Q: The target is the putative glycosyltransferase EpsH, possibly just one domain of it: MISVVVPTYNEEQNIERCLASLADQTVPRDTYEIIVVDGDSKDRTRELAEPLADKVFIQTSKRVGGARNDGAMAARGDIVATTDADCILPRDWVERIERNFAERDIVQLYGTVYPIEDSFRNRLSLLGANTFSRLGYHTRTIYFTLGCNTAFDREAFVRAGMYRCIDAGDDLEIAQRMRKLGKVYLDPGLKVGFSMRRYQQFGTLKSLWEWFYIVLRGGEAGGATYTQREYK

The starting binder is a nanobody, numbered sequentially along its chain: EVQLVESGGGLVQAGGSLRLSCAASGFIISSNIKTWYRQAPGKEREWVAAINYQGHTSYADSVKGRFTISRDNSKNTVYLQMNSLKPEDTAVYYCNVFVRDGRYGIEEYWGQGTQVTVSS

Predicted complex (target, then binder):
């Protein structure tokens, strides 16, 4: 069984689209659960999430990593998958996660991204990000396990100590600890629709540089972190 | 082009019944999640019921046991059977759908709504 954790904060414009795509999967709806963990939104986010989720509650741990941890602790599934409230999930997303854990001896799975806001600039930006991520995986140097598109063996995730709930770099840091417990695997076919809305004002080169800079440092991205601007 | 057309609204006395329909064109209704919403004068739009592409149904607590969502895939239509109607059910009822655009895209569509008025 797969439990899907969706951290959210003030996403009334996006949460219904995300949860609708997640509720519309190739596997039967009753074989996985949807857990929305809200950062105490001030808009209609929780109200709009209720009809499409199995659980909706306000996070007690800090930051987006804390929301993912709170969701993992509330999960009934042996596999905990995470995404974000502004993402779109392809119809085969849950099926691919299920298949990878059934066919492989892994403790963490991650995938790639495609742009929701489809333009040549955005396609080029995410092609660069995906190529760098695949290179890091194949060279065994960096595992870009983006929180919007990763899944864990739940027991191993808890045993590893879960996310550290820091401003940035949670995604890279967790993969380093998970690698000590088992295999971390990249499935390039596990795709998620990634929102480029926060990068539209920066242009393509700056957006790519910001993404690479956060990834290359393996942690802190100054005071205005990528994660902090979108979550509590 | 995707279109949703609601029908079946009207005036009914408390305790009565109505059956709303949402006819879809431009997509196959069986392959998407479908939702009914309603909006009373001066209030926020609220969720009423949903049916996913596999036929799982869910309901708001205020209508559970009184309303039934269903679909007829051969007519590309979603229904809302409303029984034991109360004056509090007075609202404009909207059909909503999220339609897949290829493997990776999804888009939201709304109907124009149908008025339901329940007199005491």
């Amino acid at each position: 069984m797969i439990s899907v954790v969706v951290p959210t904060y003030n996403e009334e414009q996006n949460i219904e689209r995300c949860l609708a795509s997640l509720a519309d999967q190739t596997v039967p709806r009753d074989t996985y659960e949807i857990i929305v963990v809200d950062g105490d939104s001030k808009d209609r986010t929780r109200e709009l999430a209720e009809p499409l989720a199995d659980k909706v509650f306000i996070q007690t741990s800090k930051r987006v990593g804390g929301a993912r941890n709170d969701g993992a602790m509330a999960a009934r599934g042996d596999i905990v998958a995470t995404t974000d409230a502004d993402c779109i999930l392809p119809r085969d997303w849950v099926e691919r996660i299920e298949r990878n854990f059934a066919e492989r001896d892994i403790v963490q799975l991650y995938g790639t991204v495609y742009p929701i806001e489809d333009s040549f600039r955005n396609r080029l930006s995410l092609l660069g990000a995906n190529t760098f991520s695949r290179l890091g995986y194949h060279t065994r140097t960096i595992y870009f396990t983006l929180g919007c598109n990763t899944a864990f063996d739940r027991e191993a995730f808890v045993r590893a100590g879960m996310y550290r709930c820091i401003d940035a770099g949670d995604d890279l840091e967790i993969a380093q600890r998970m690698r000590k417990l088992g295999k971390v695997y990249l499935d390039p076919g596990l795709k998620v629709g990634f929102s480029m809305r926060r990068y539209q004002q920066f242009g393509t080169l700056k957006s790519l540089w910001e993404w690479f800079y956060i990834v290359l440092r393996g942690g802190e991205a100054g005071g205005a972190t990528y994660t902090q601007r979108e979550y509590k | 082009e995707v279109q949703l057309v609601e029908s079946g609204g009207g005036l009914v006395q408390a305790g009565g019944s109505l059956r709303l329909s949402c006819a879809a064109s431009g997509f196959i209704i069986s392959s998407n999640i479908k939702t009914w919403y309603r909006q009373a004068p001066g209030k926020e739009r609220e969720w009423v019921a949903a049916i996913n592409y596999q036929g799982h149904t869910s309901y708001a607590d205020s209508v559970k046991g009184r309303f039934t969502i269903s679909r007829d895939n051969s007519k590309n239509t979603v229904y809302l059977q409303m029984n034991s109607l109360k004056p509090e059910d007075t609202a404009v009822y909207y059909c909503n759908v999220f339609v897949r655009d290829g493997r990776y895209g999804i888009e939201e569509y709304w109907g124009q709504g149908t008025q339901v008025t329940v007199s005491s």

A: All structures and binding outcomes here are computed, with no experimental measurement behind them.

Q: The binder's R103, in CDR3, only grazes target P90 and R91. If R103→T were made, would binding suffer?

A: No, it is predicted to hold steady. T103 forms a hydrogen bond with target R91, backbone to backbone, which needs no particular side chain. The parent sequence, the best design so far, stays unchanged.

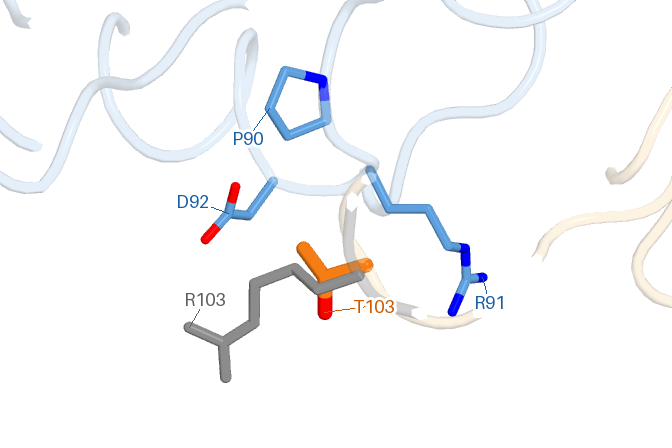
R103→T near target P90, R91 and D92, with the old side chain gray, the new one orange and target residues blue. The close-ups each come from a single predicted structure, whose polar contacts are dashed; the text counts only contacts that most of the models share.

Q: R100 in the binder's CDR3 forms a salt bridge with target D24, hydrogen-bonds to the backbone of S21, D24 and L89, and rests against S21 and the like-charged R91. After R100→Y, how well does the nanobody bind?

A: Probably far less well, and the mutation is dropped. No reliable binding pose emerges. Tyrosine lacks arginine's positive charge and its spread of hydrogen-bond donors, which likely anchor this loop.

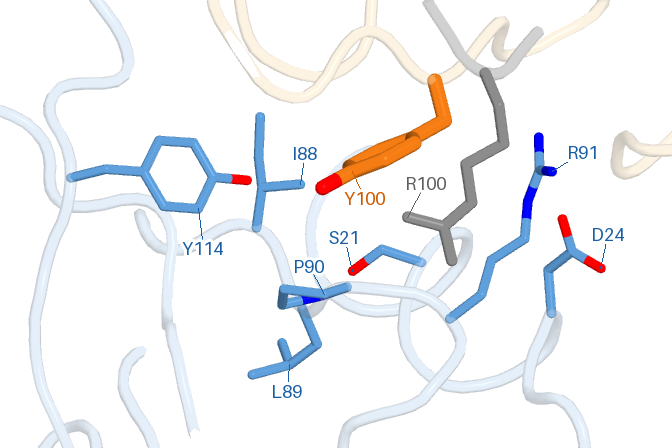
R100→Y among target residues including S21, D24, L89 and R91.

Q: Evaluate the effect on affinity of R100→K, at that same site beside target D24.

A: Predicted affinity falls sharply, with no dependable pose, so arginine stays. Charge alone seems insufficient: lysine's single amino group probably cannot bridge D24 and the surrounding backbone oxygens as arginine's broad guanidinium group does.

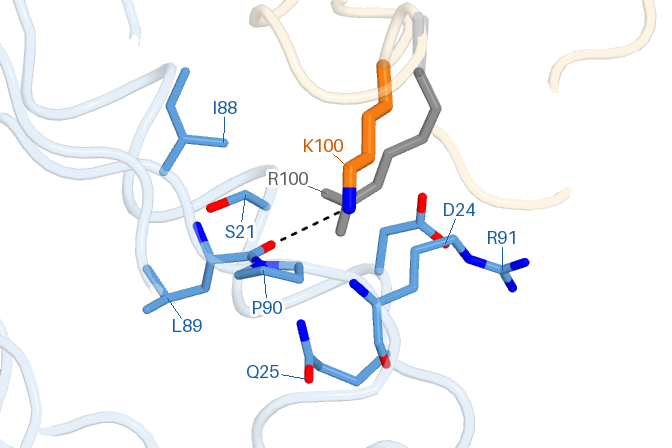
R100→K with target S21, D24, L89 and R91 nearby.

Q: The binder's N52, in CDR2, brushes target A23 and R29, while F98, in CDR3, lies against E16, R17 and A20 on a target helix. Would N52→R + F98→E hurt binding?

A: Yes, it is expected to suffer badly. The binder can no longer be placed with confidence, and the pair is discarded. Arginine may be repelled by target R29, and glutamate replaces a hydrophobic ring with a negative charge near target E16. Either could be responsible.

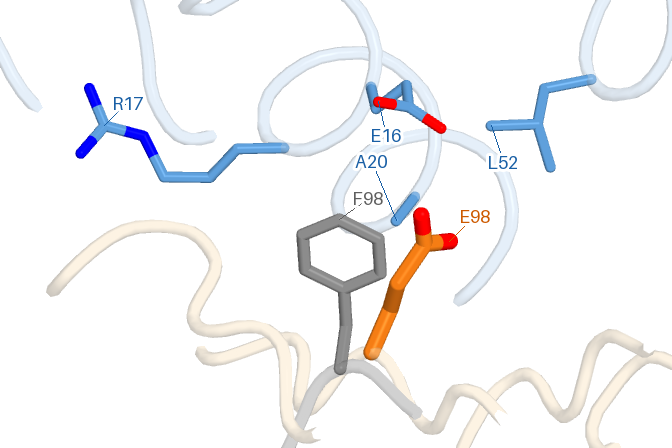
F98→E laid onto the earlier design's pose, beside target E16, R17, A20 and L52.

Q: S31 in the binder's CDR1 hydrogen-bonds through its backbone to target R91. How well does the nanobody bind after S31→T?

A: Probably about as well as before, so the parent sequence stands. T31 loses that bond and only skims target D24 and R91, suggesting that the bond contributes little.

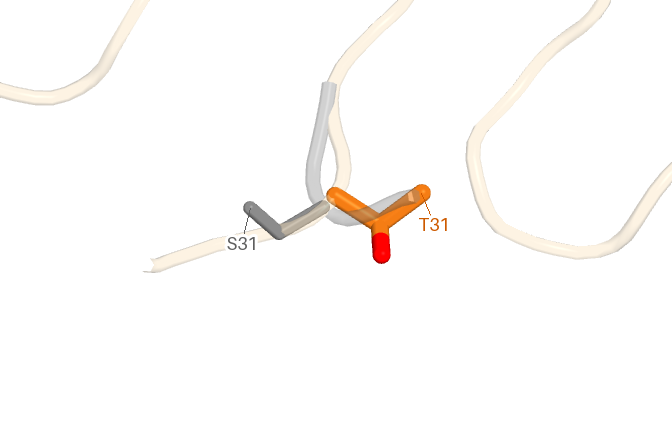
S31→T, with no target residue close enough to be drawn.

Q: Binder F98 covers target E16, R17 and A20, and I106, also in CDR3, contacts R17, A20, S21 and I88. What does F98→Y + I106→L do to affinity?

A: There is no discernible predicted effect, and the pair is not kept. Y98 retains target R17 and A20, and L106 retains R17, S21 and I88, while binder Y104 loses its backbone hydrogen bond to target Y114. These conservative swaps probably preserve enough of the packing.

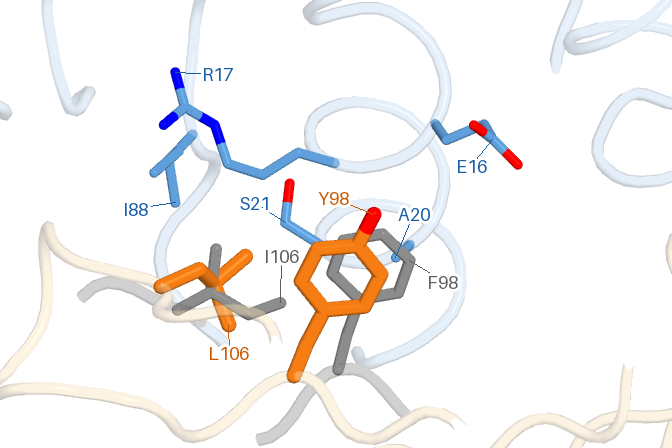
F98→Y + I106→L beside target E16, R17, A20, S21 and I88.

Q: Besides that backbone bond, Y104 in the binder's CDR3 leans on target P90, Y114 and K191. If Y104→W were made, would binding suffer?

A: No, modelled binding stays about level, and the parent sequence remains. W104 additionally reaches target I88, I116, V192 and G193, and the binder's CDR2 gains contacts with target T26 and P28. However, binder framework residues Y37 and R45 lose their hydrogen bonds to target E16 and R44, and binder E44 nears the like-charged target E47. The gains and losses may cancel.

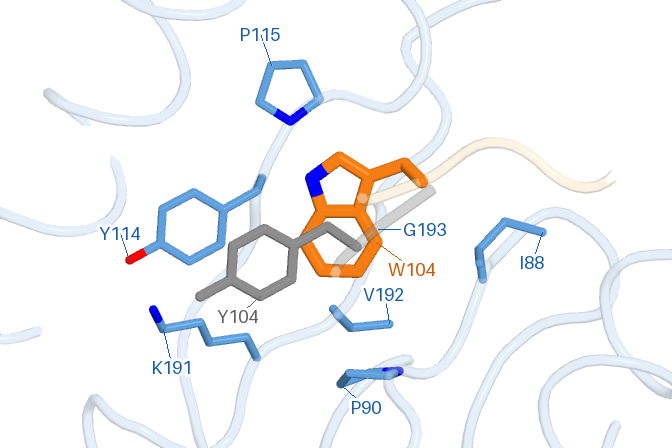
Y104→W among target residues including I88, P90, Y114 and K191.

Q: I33 in the binder's CDR1 touches target A20, and R100 holds its network around target D24. After I33→M + R100→M, how well does the nanobody bind?

A: Probably much less well. No credible pose is found, and both mutations are set aside. Methionine cannot supply arginine's salt bridge or donate its hydrogen bonds, making R100→M the likelier cause, though this trial does not separate the two.

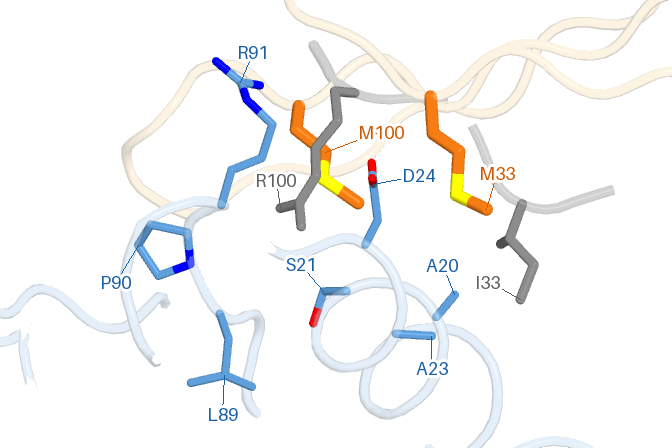
I33→M + R100→M near target A20, S21, D24, L89 and R91.

Q: Y53 in the binder's CDR2 sits against target D24. Evaluate the effect of Y53→H on affinity.

A: Computed affinity is essentially unchanged, so tyrosine stays. H53 lies against target R29 instead, apparently trading one surface contact for a comparable one.

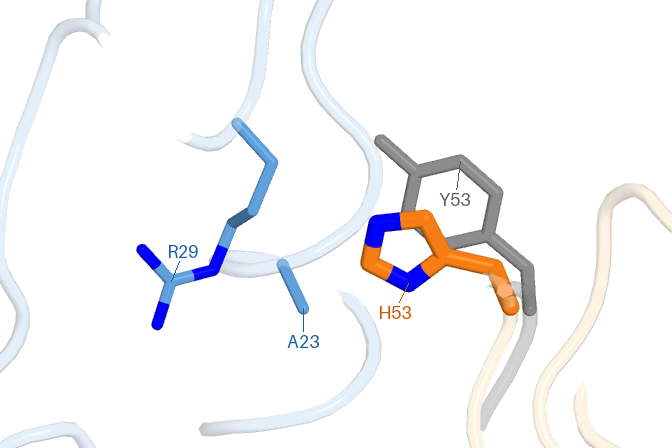
Y53→H near target A23 and R29, with the old binder laid onto the new pose.

Q: Binder R100 bonds to target D24 and the nearby backbone, but also sits close to positively charged R91. Would binding suffer with R100→F?

A: Yes, severely, according to the prediction. It yields no trustworthy pose and is not adopted. Phenylalanine removes any repulsion from target R91, but the lost polar bonds presumably matter far more.

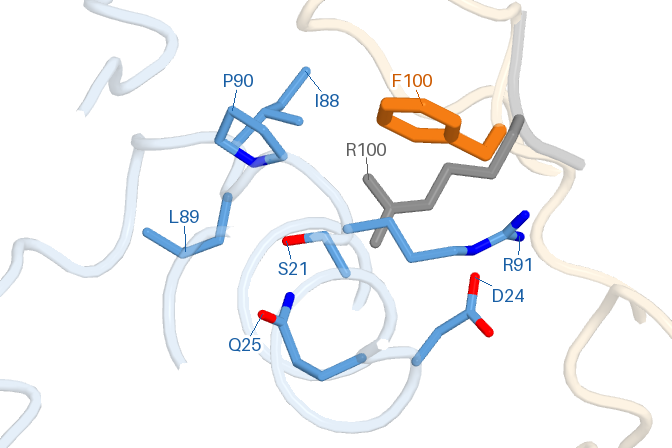
R100→F laid onto the earlier design's pose, near target S21, D24, L89 and R91.

Q: And how well does the nanobody bind after R100→I, at the same site between target S21, D24 and L89?

A: Probably far worse, again without a convincing pose, so the parent sequence keeps R100. A short, branched hydrocarbon likely leaves the target's carboxylate and backbone oxygens without a partner.

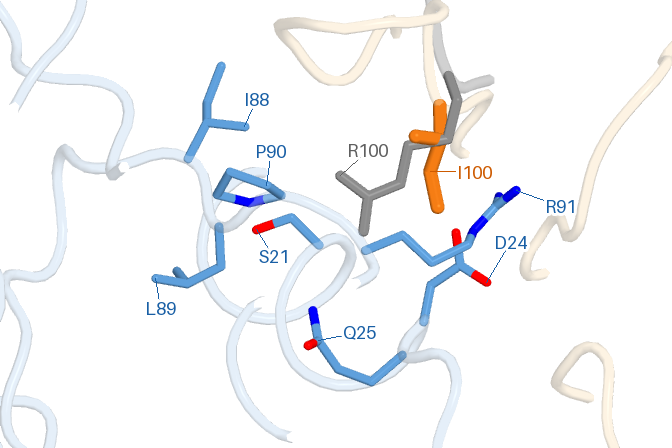
R100→I laid onto the earlier design's pose, near target S21, D24, L89 and R91.

Q: Binder F98 rests on target E16, R17 and A20, while Y104 meets P90, Y114 and K191 and bonds to Y114 through its backbone. Evaluate the effect of F98→Y + Y104→G.

A: Predicted affinity increases, and this becomes the parent sequence. Y98 lies against target R17 and A20, and G104 keeps the backbone bond to Y114 despite having no side chain. These contacts do not explain the gain. Glycine may let the loop settle more comfortably, but neither mutation is tested alone.

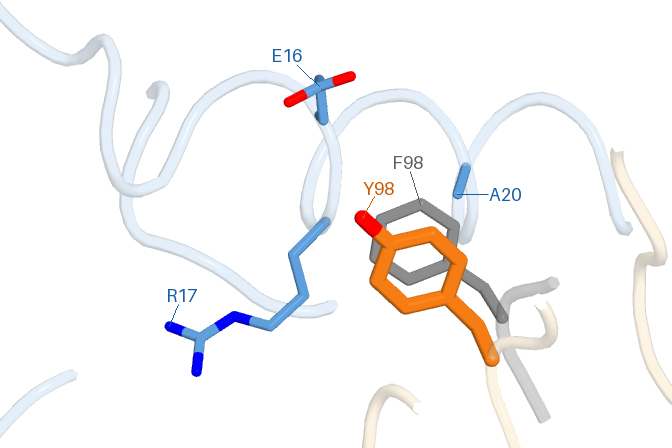
F98→Y beside target E16, R17 and A20.

Q: In this parent sequence, binder N52 hydrogen-bonds to the backbone of target A23, and R103 forms a salt bridge with target D118. If N52→S + R103→L were made, would binding suffer?

A: Yes, a large loss is predicted, and the pair is rejected. S52 makes no lasting target contact, and L103 only brushes target Y114. Serine is probably too short to reach A23, and leucine cannot pair with D118. The earlier tolerance of R103→T might point to N52, but that parent sequence lacked the salt bridge, so either loss could matter.

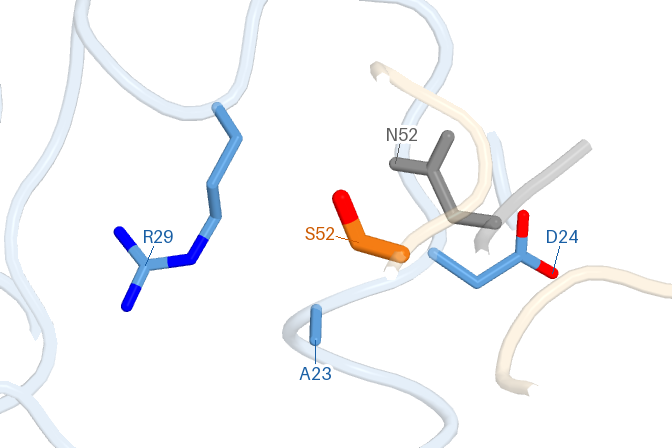
N52→S near target A23, D24 and R29.

Q: The binder's I33, in CDR1, contacts only target A20. After I33→W, how well does the nanobody bind?

A: Probably far better, and the mutation is carried forward. W33 spreads across target A20, A23, D24 and L52. Binder W47 also gains contact with target L52, and binder Y53 with target Q25. Small alanines leave room on the helix surface, and the broad indole ring likely fills it, burying hydrophobic area that isoleucine cannot reach.

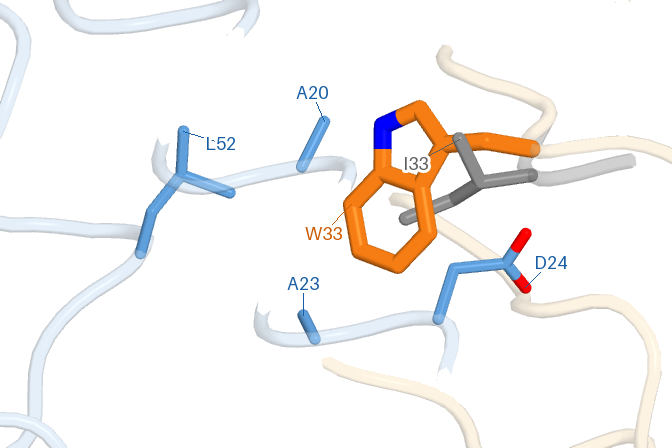
I33→W beside target A20, A23, D24 and L52.

Q: Which design is best overall?

A: The one carrying I33→W + F98→Y + Y104→G, which has a confidently modelled interface and is predicted to bind far better than the start: EVQLVESGGGLVQAGGSLRLSCAASGFIISSNWKTWYRQAPGKEREWVAAINYQGHTSYADSVKGRFTISRDNSKNTVYLQMNSLKPEDTAVYYCNVYVRDGRGGIEEYWGQGTQVTVSS

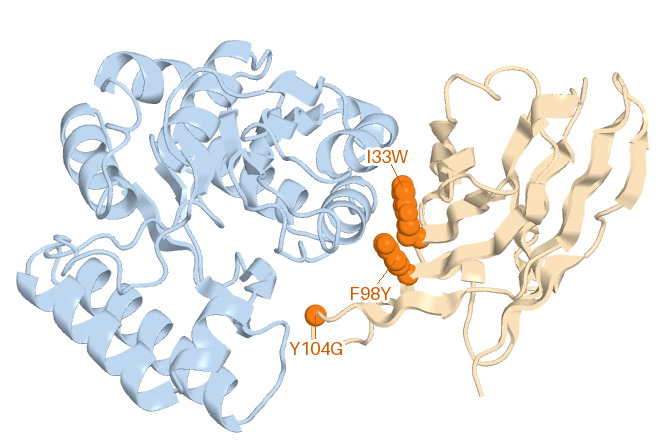
The final complex, with the target pale blue, the binder pale orange and side chains that differ from the start as orange spheres.

Q: What does this target want from a binder?

A: The predictions favor arginine at binder position 100, pairing with target D24 and the backbone of S21, D24 and L89. They also favor tryptophan at 33, covering the target's helical surface at A20, A23 and L52. Beside these, an aromatic ring at 98 and a branched hydrophobic residue at 106 suit the patch around target R17. Position 104 needs no side chain to bond with target Y114, and glycine there is favored together with tyrosine at 98.

Binder N52 and R103 are best kept for their polar bonds to target A23 and D118, although their separate contributions are unresolved. Positions 31 and 53 tolerate the modest swaps tried. Framework residues Y37, E44, R45 and W47 also contact the target, but are not varied.

The predictions argue against replacing R100, even with lysine, and against combining arginine at 52 with glutamate at 98, near like charges on the target. Extra bulk is no general remedy: tryptophan is predicted to help greatly at 33 but brings no net gain at 104.